An arginine projecting from a helix, with a phenylalanine and a cysteine beside it, is the most distinctive residue of this site on the bacterial UPF0235 protein NIDE3568. The binder was a nanobody (VHH), and each round tested one mutation on the working design, the best variant up to that point. Nothing here rests on binding measurements, and every structure and outcome is a prediction.

Target sequence: MREPQATEREQAVRATSEGVTISVHVQPKASRSECAGLHGHAVKIRIAAPPADGAANAELCRFLARCCEVPLSAVHILSGAGSRQKRVLVKGRTAEQVRAQLHLE

Starting nanobody: QWQLVESGGGLVQAGGSLRLSCTASGRVSSRIRMGWYRQTAGNEREWVAYITSRGFTNYADSVKGRFTISRDNAKNTVYLQMNSLKPEDTAVYYCAALGPGRPSFRDEEDIDSWGQGTPVTVSS

In silico complex, binder last:
Amino acid sequence: MREPQATEREQAVRATSEGVTISVHVQPKASRSECAGLHGHAVKIRIAAPPADGAANAELCRFLARCCEVPLSAVHILSGAGSRQKRVLVKGRTAEQVRAQLHLE
Amino acid sequence: QWQLVESGGGLVQAGGSLRLSCTASGRVSSRIRMGWYRQTAGNEREWVAYITSRGFTNYADSVKGRFTISRDNAKNTVYLQMNSLKPEDTAVYYCAALGPGRPSFRDEEDIDSWGQGTPVTVSS
């Protein structure tokens, strides 16, 4: 039997040489932005913005900056800008801090 | 959705100690964050400290080393031990709670529930 929650948490939030990457699945058009927890190997995040490219991406970065308590400039979308599946870089925190601030359990 | 009941405020001399408590009732998720804000006369509320269900704590710089937040999950109660109190700590202290998925306890607009407030007066 595998360790499903610990392994998924580690794959969803990973330390790299440049910071911490988060695999995100975005659900746009939500009434408020919120983290819905792990969904497979990604963090499901509801975003209070329309799915238009700039709006949802800007809100995602603001939301993650607030969750991780870092400046907005420390949050970068690395891939998937036009996709609901994204990789996001957060600088200035450890992977354990990010997992704690997103309440991944 | 939650009701927060605070206790422990009062009058104390500078250098003294007080312990605040806050009990959450209602349908309380085990993943809520709880903590305190305070409001001095003529100012906006400011966050003081918070604790997550996993025991991660954070403190405003003005209280680090003097205040300690702790949590009893079985009782849905959070405690703020306030030591080495200064007159500048005089405020109404509000218990606050933040549901899972919300981004930050430090943003007043994100707070889901507030207590009634408990006055703390630190005399010199």

Residues are numbered sequentially along each chain, without an antibody numbering scheme.

The first mutation, N58->R in CDR2, was predicted to be helpful. The starting nanobody could not be placed reliably on the target, whereas the variant docked with R58 in a salt bridge to target E69. The arginine also lay near the positive charge of target R93, but the attraction to E69 presumably outweighed that repulsion. This variant became the working design.

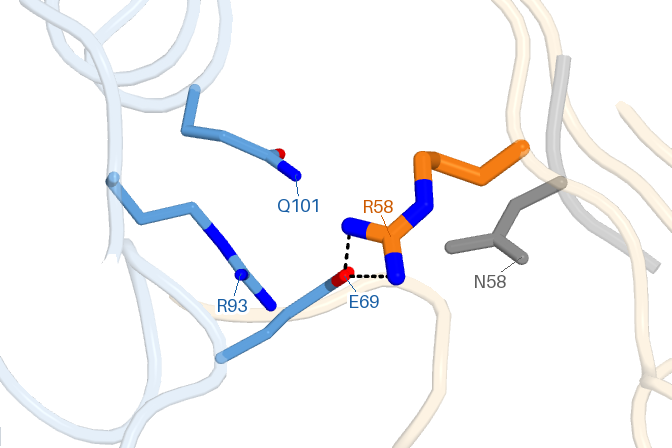
N58->R with target E69, R93 and Q101, showing the old side chain in gray, the new one in orange and target residues in blue. These views use one predicted model apiece and draw its polar contacts as dashes; only those that persist from model to model count as bonds in the text.

S53->K, also in CDR2, had a positive predicted effect and was kept. The serine had made no consistent contact, while K53 hydrogen-bonded through its backbone to target E105. Binder T52 and R54 gained bonds to that glutamate too, as binder R31 and R33 lost theirs to target H103. The lysine may therefore have helped by shifting the loop, more than through its charge.

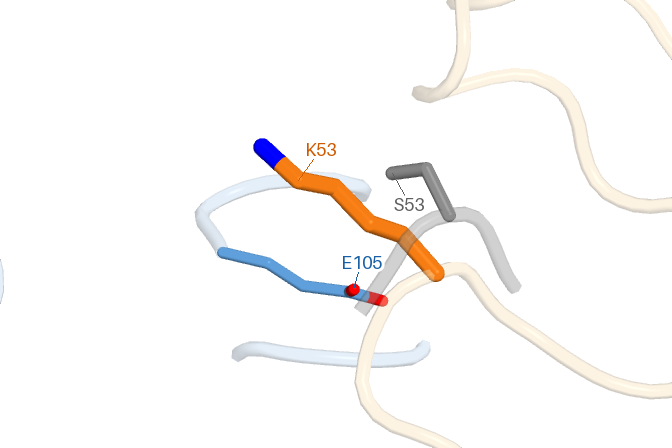
S53->K in CDR2, shown with target E105.

At the adjacent position, R54->G was computed to be strongly favorable. The arginine had formed a salt bridge with target E96 and rested against target E105, but it also sat near the like charge of target R9. Glycine kept the backbone bond to E105, and the backbone of binder R102 gained a bond to target H103. Relief of repulsion or a more easily formed turn could explain the benefit. G54 joined R58 and K53 in the working design.

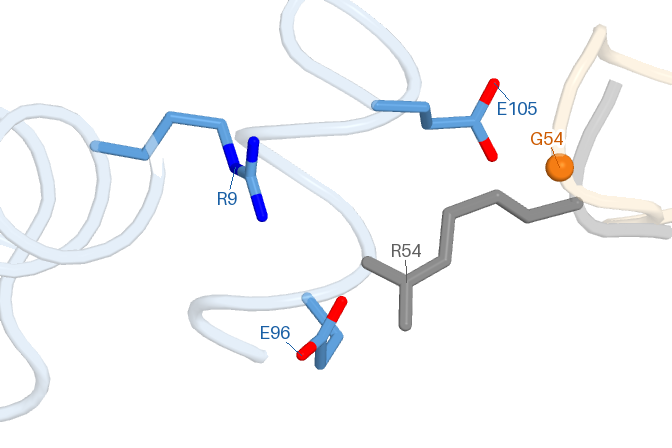
R54->G with target R9, E96 and E105.

In CDR3, G101->K was predicted to be harmful and was dropped. The lysine preserved the glycine's main-chain hydrogen bond with target C35 and added packing against target E34, but brought its charge close to target R46. Bonds from binder R33 to target Q101 and from binder R102 to the backbone of target S33 disappeared, suggesting crowding as well as repulsion.

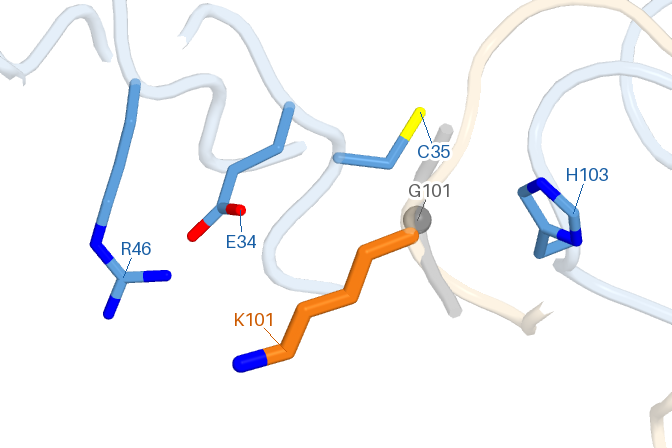
G101->K among target E34, C35, R46 and H103.

The predicted effect of S104->E in CDR3 was strongly negative, so serine stayed. It had only grazed target R66, and although a glutamate might seem a natural partner for that arginine, the variant had no dependable binding pose. So light a contact does not by itself explain the size of the loss.

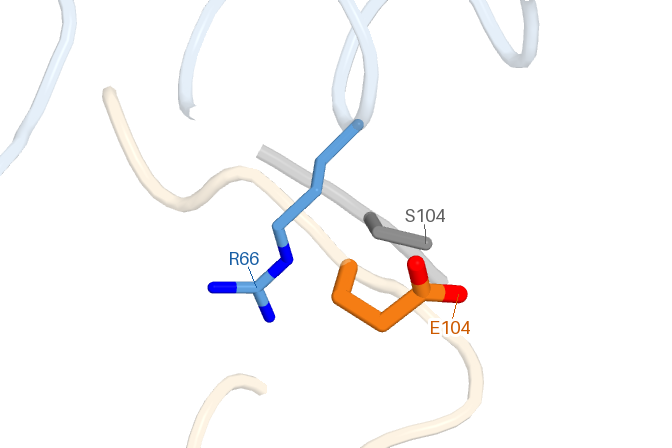
S104->E beside target R66.

R33->Q in CDR1 was predicted to be tolerated, but offered no clear gain and was not adopted. The arginine had hydrogen-bonded to the backbone of target A100 and Q101 and to the Q101 side chain. Glutamine merely brushed target A100 and H103, while binder F56 settled against Q101. Either the arginine's bonds contributed little or the new packing made up for them.

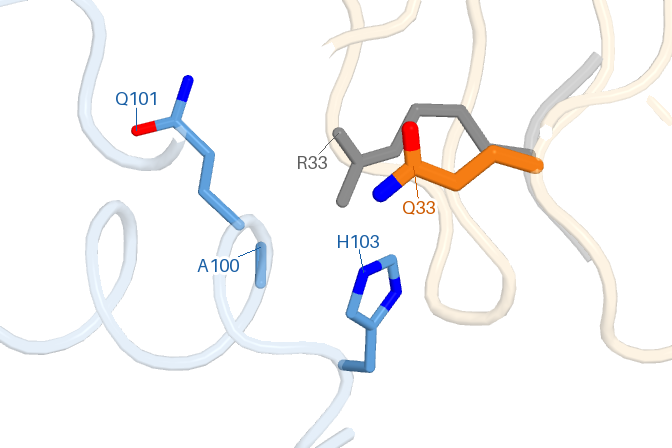
R33->Q with target A100, Q101 and H103.

The CDR3 mutation R102->G was computed to be highly unfavorable and was rejected. The arginine had lain against target R32 despite their shared charge, bonding to the backbone of target S33 and, through its own backbone, to target H103. Glycine left only a faint contact with H103. Binder E109 also lost its salt bridge with target R66, and binder R33 a bond to target Q101, so the arginine may have steadied the wider interface.

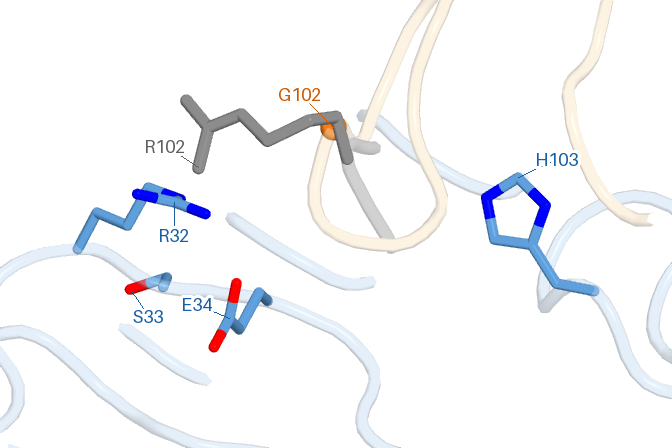
R102->G with target R32, S33, E34 and H103.

L98->G in CDR3 was predicted to be harmless, though no improvement, and the working design kept its leucine. That side chain had just reached target H103, and glycine made no lasting contact. Binder R31 picked up contacts with target C35, A36 and H103, while binder R33, K53 and R102 gave up bonds to target A100, E105 and H103, respectively. These changes apparently balanced out.

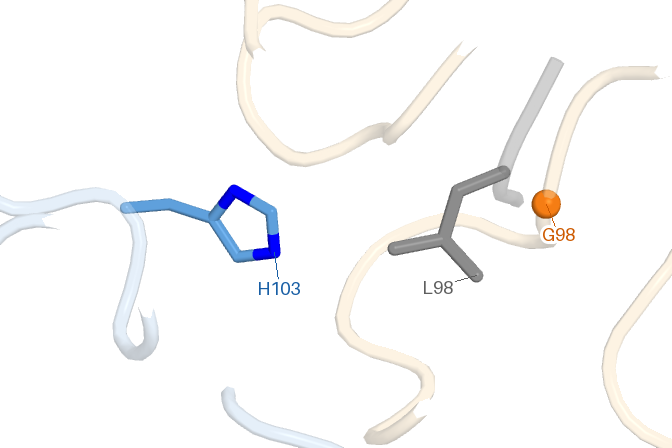
L98->G near target H103.

G101->A was predicted to be severely damaging and was discarded. Alanine leaned on target E34 but lost the glycine's main-chain bond with target C35. Binder R33, K53 and R102 also lost hydrogen bonds, although binder T52 gained packing on target A100. Lysine had kept the C35 bond and cost less, so the penalty here seemed to depend more on backbone placement than on side-chain size.

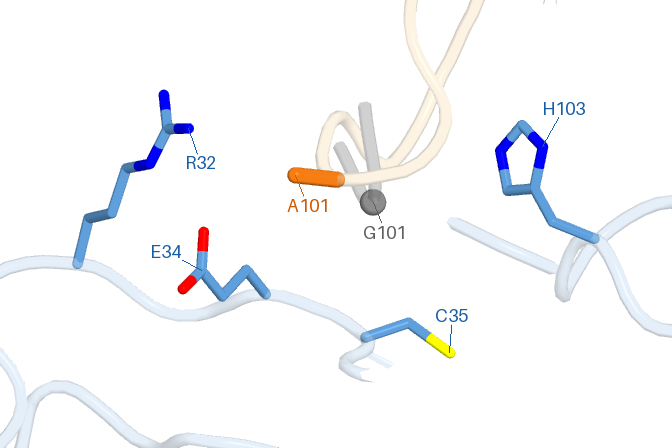
G101->A among target R32, E34, C35 and H103.

For G99->D in CDR3, the predicted effect was negative, and glycine was retained. Both residues only skimmed target H103, so direct contact did not explain the difference. Elsewhere, binder R33 traded bonds to target A100 and Q101 for one to H103, and binder R102 let go of target S33. The aspartate may have altered the shape of the loop.

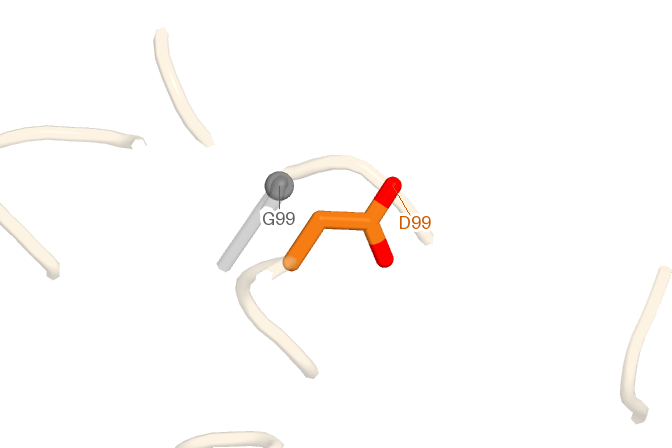
G99->D, with no target residue near enough to be drawn.

P103->Y, in the middle of CDR3, was predicted to be very harmful and was set aside. The proline had nestled against target F63, R66 and C67, whereas the tyrosine variant could not be docked with confidence. A compact nonpolar ring suits that helical surface, and tyrosine probably added too much bulk while removing proline's restraint on the backbone.

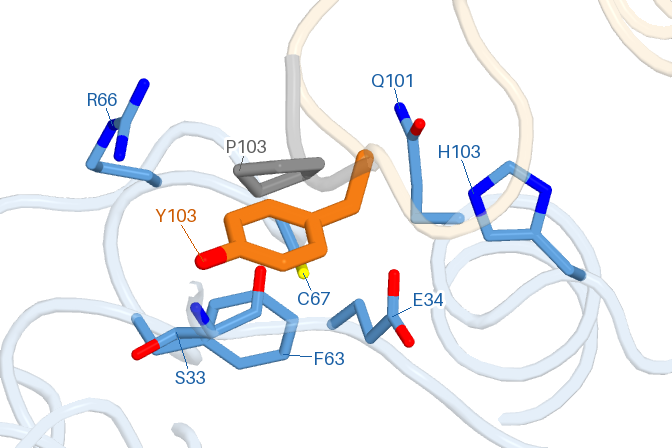
P103->Y laid onto the earlier design's pose, with target S33, E34, F63, R66, C67, Q101 and H103.

R102->I had a strongly negative predicted effect, and arginine remained. In place of the contacts with target R32, S33 and H103, there was no reliable pose at all. Like glycine, isoleucine has no side-chain donor for the S33 backbone, which suggests that this position needed arginine's reach and polar tip.

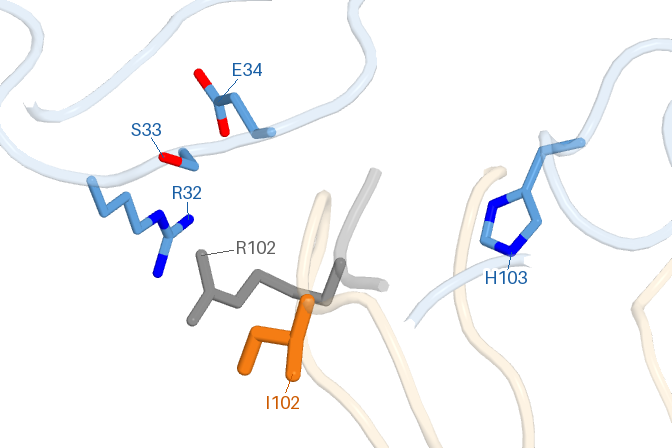
R102->I with target R32, S33, E34 and H103.

Back in CDR2, Y50->K was computed to be very unfavorable and was not kept. The tyrosine had hydrogen-bonded to target E69 and Q101 while lying against E69. Lysine could in principle pair with that glutamate, yet the variant's placement became uncertain. A flexible charged chain was apparently a poor substitute for a hydroxyl held on a rigid ring.

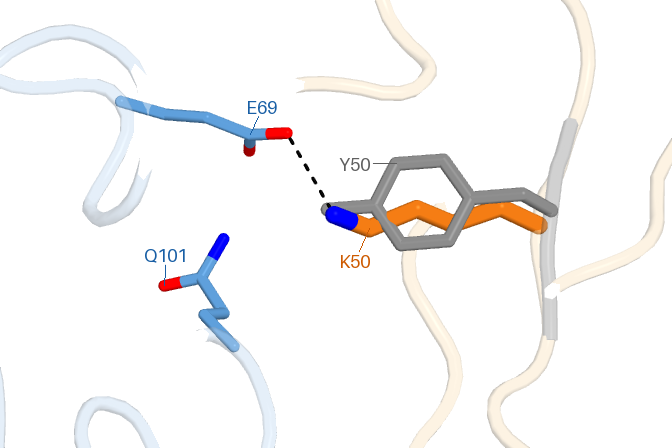
Y50->K with target E69 and Q101.

D110->L in CDR3 was predicted to be highly damaging, leaving the working design unchanged. The aspartate had formed a salt bridge with target R66, and leucine found no stable partner. Binder R33 lost its bonds to target Q101 and binder K53 its backbone bond to target E105, while binder F56 gained packing on Q101. Removing a negative charge from beside R66 was the likeliest cause.

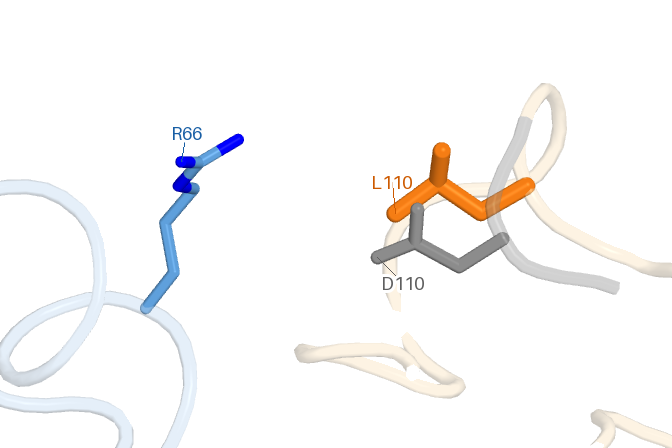
D110->L beside target R66.

S104->Y was computed to be strongly unfavorable and was rejected. Where serine had scarcely met target R66, tyrosine pressed against target F63, R66 and C67. However, binder P103 lost its packing on R66, binder R106 its packing on target E69, and binder R102 its bond to target S33. Together with the glutamate result, this suggests that larger side chains here disturbed the seating of their neighbors.

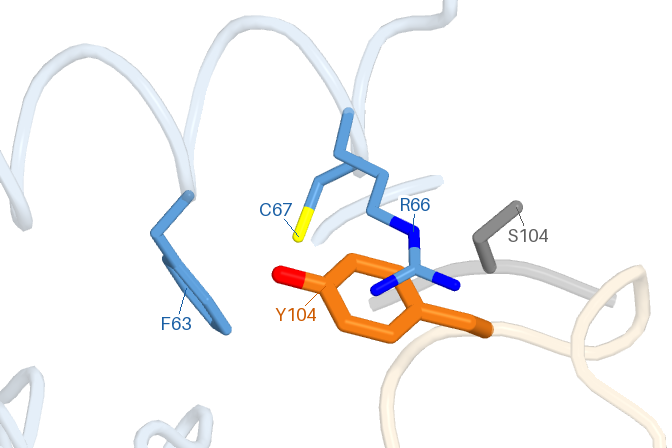
S104->Y with target F63, R66 and C67.

The predicted effect of L98->K was negative, so it was not carried forward. Lysine turned the leucine's glancing contact with target H103 into a hydrogen bond, and binder R31, R33 and P100 also engaged that histidine. Meanwhile, binder G101 lost its bond with target C35, and binder R102 its bonds to target S33 and H103. The tolerated glycine at position 98 had spared the C35 and S33 bonds, which may account for the difference.

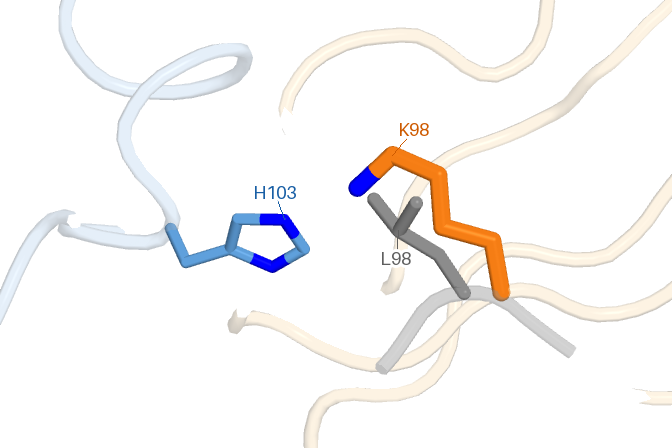
L98->K near target H103.

Y50->L was predicted to be very harmful and was dropped. The tyrosine's hydrogen bonds to target E69 and Q101 gave way to a complex with no trustworthy pose. Leucine is nonpolar but cannot make those bonds, and with lysine also faring badly, the combination of ring and hydroxyl appeared to matter.

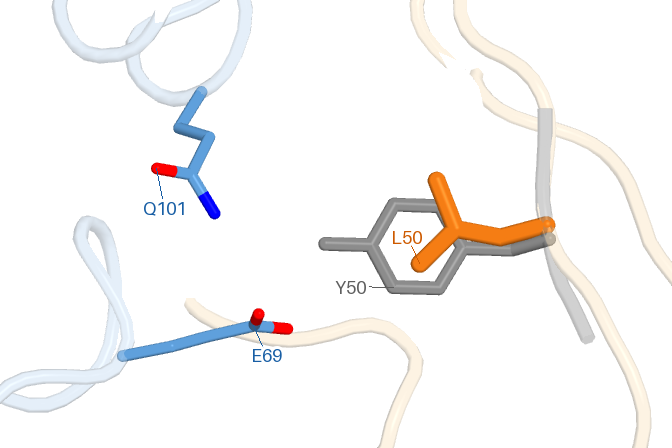
Y50->L with target E69 and Q101.

The best design overall came from the third round and carried N58->R, S53->K and R54->G. Together these mutations were predicted to be highly advantageous relative to the start, and the interface was modelled with confidence.

Final nanobody: QWQLVESGGGLVQAGGSLRLSCTASGRVSSRIRMGWYRQTAGNEREWVAYITKGGFTRYADSVKGRFTISRDNAKNTVYLQMNSLKPEDTAVYYCAALGPGRPSFRDEEDIDSWGQGTPVTVSS

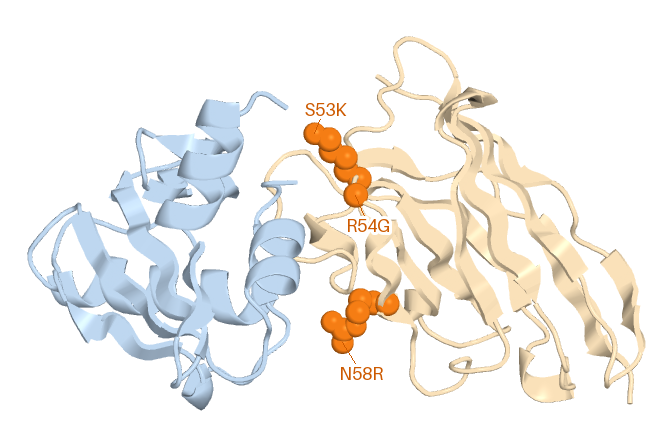
The whole final complex, with the target in pale blue, the binder in pale orange and the side chains that differ from the start as orange spheres.

Against this target, the predictions favored a CDR3 that combined a close backbone fit with complementary charge. They preferred glycine at binder position 101 for pairing with the main chain of target C35, arginine at 102 for reaching target S33, proline at 103 against target F63, R66 and C67, and a small serine at 104. Binder D107, E109 and D110 formed salt bridges with target R66, though only D110 was tested by mutation.

In CDR2, the predictions favored tyrosine at 50 for target E69 and Q101, and arginine at 58, which shared E69 with binder R106. Lysine at 53 and glycine at 54 suited a loop that held target E105 through its backbone and T52, with binder F56 resting on target A100. Binder positions 33 and 98 allowed some latitude, accepting glutamine and glycine, respectively. The changes to avoid, by these predictions, were added side chains at binder 99 or 101, extra bulk at 103 or 104, lysine at 98, and loss of Y50, R102 or D110. New contacts did not pay when they came at the expense of CDR3's bonds to the target backbone at S33 and C35.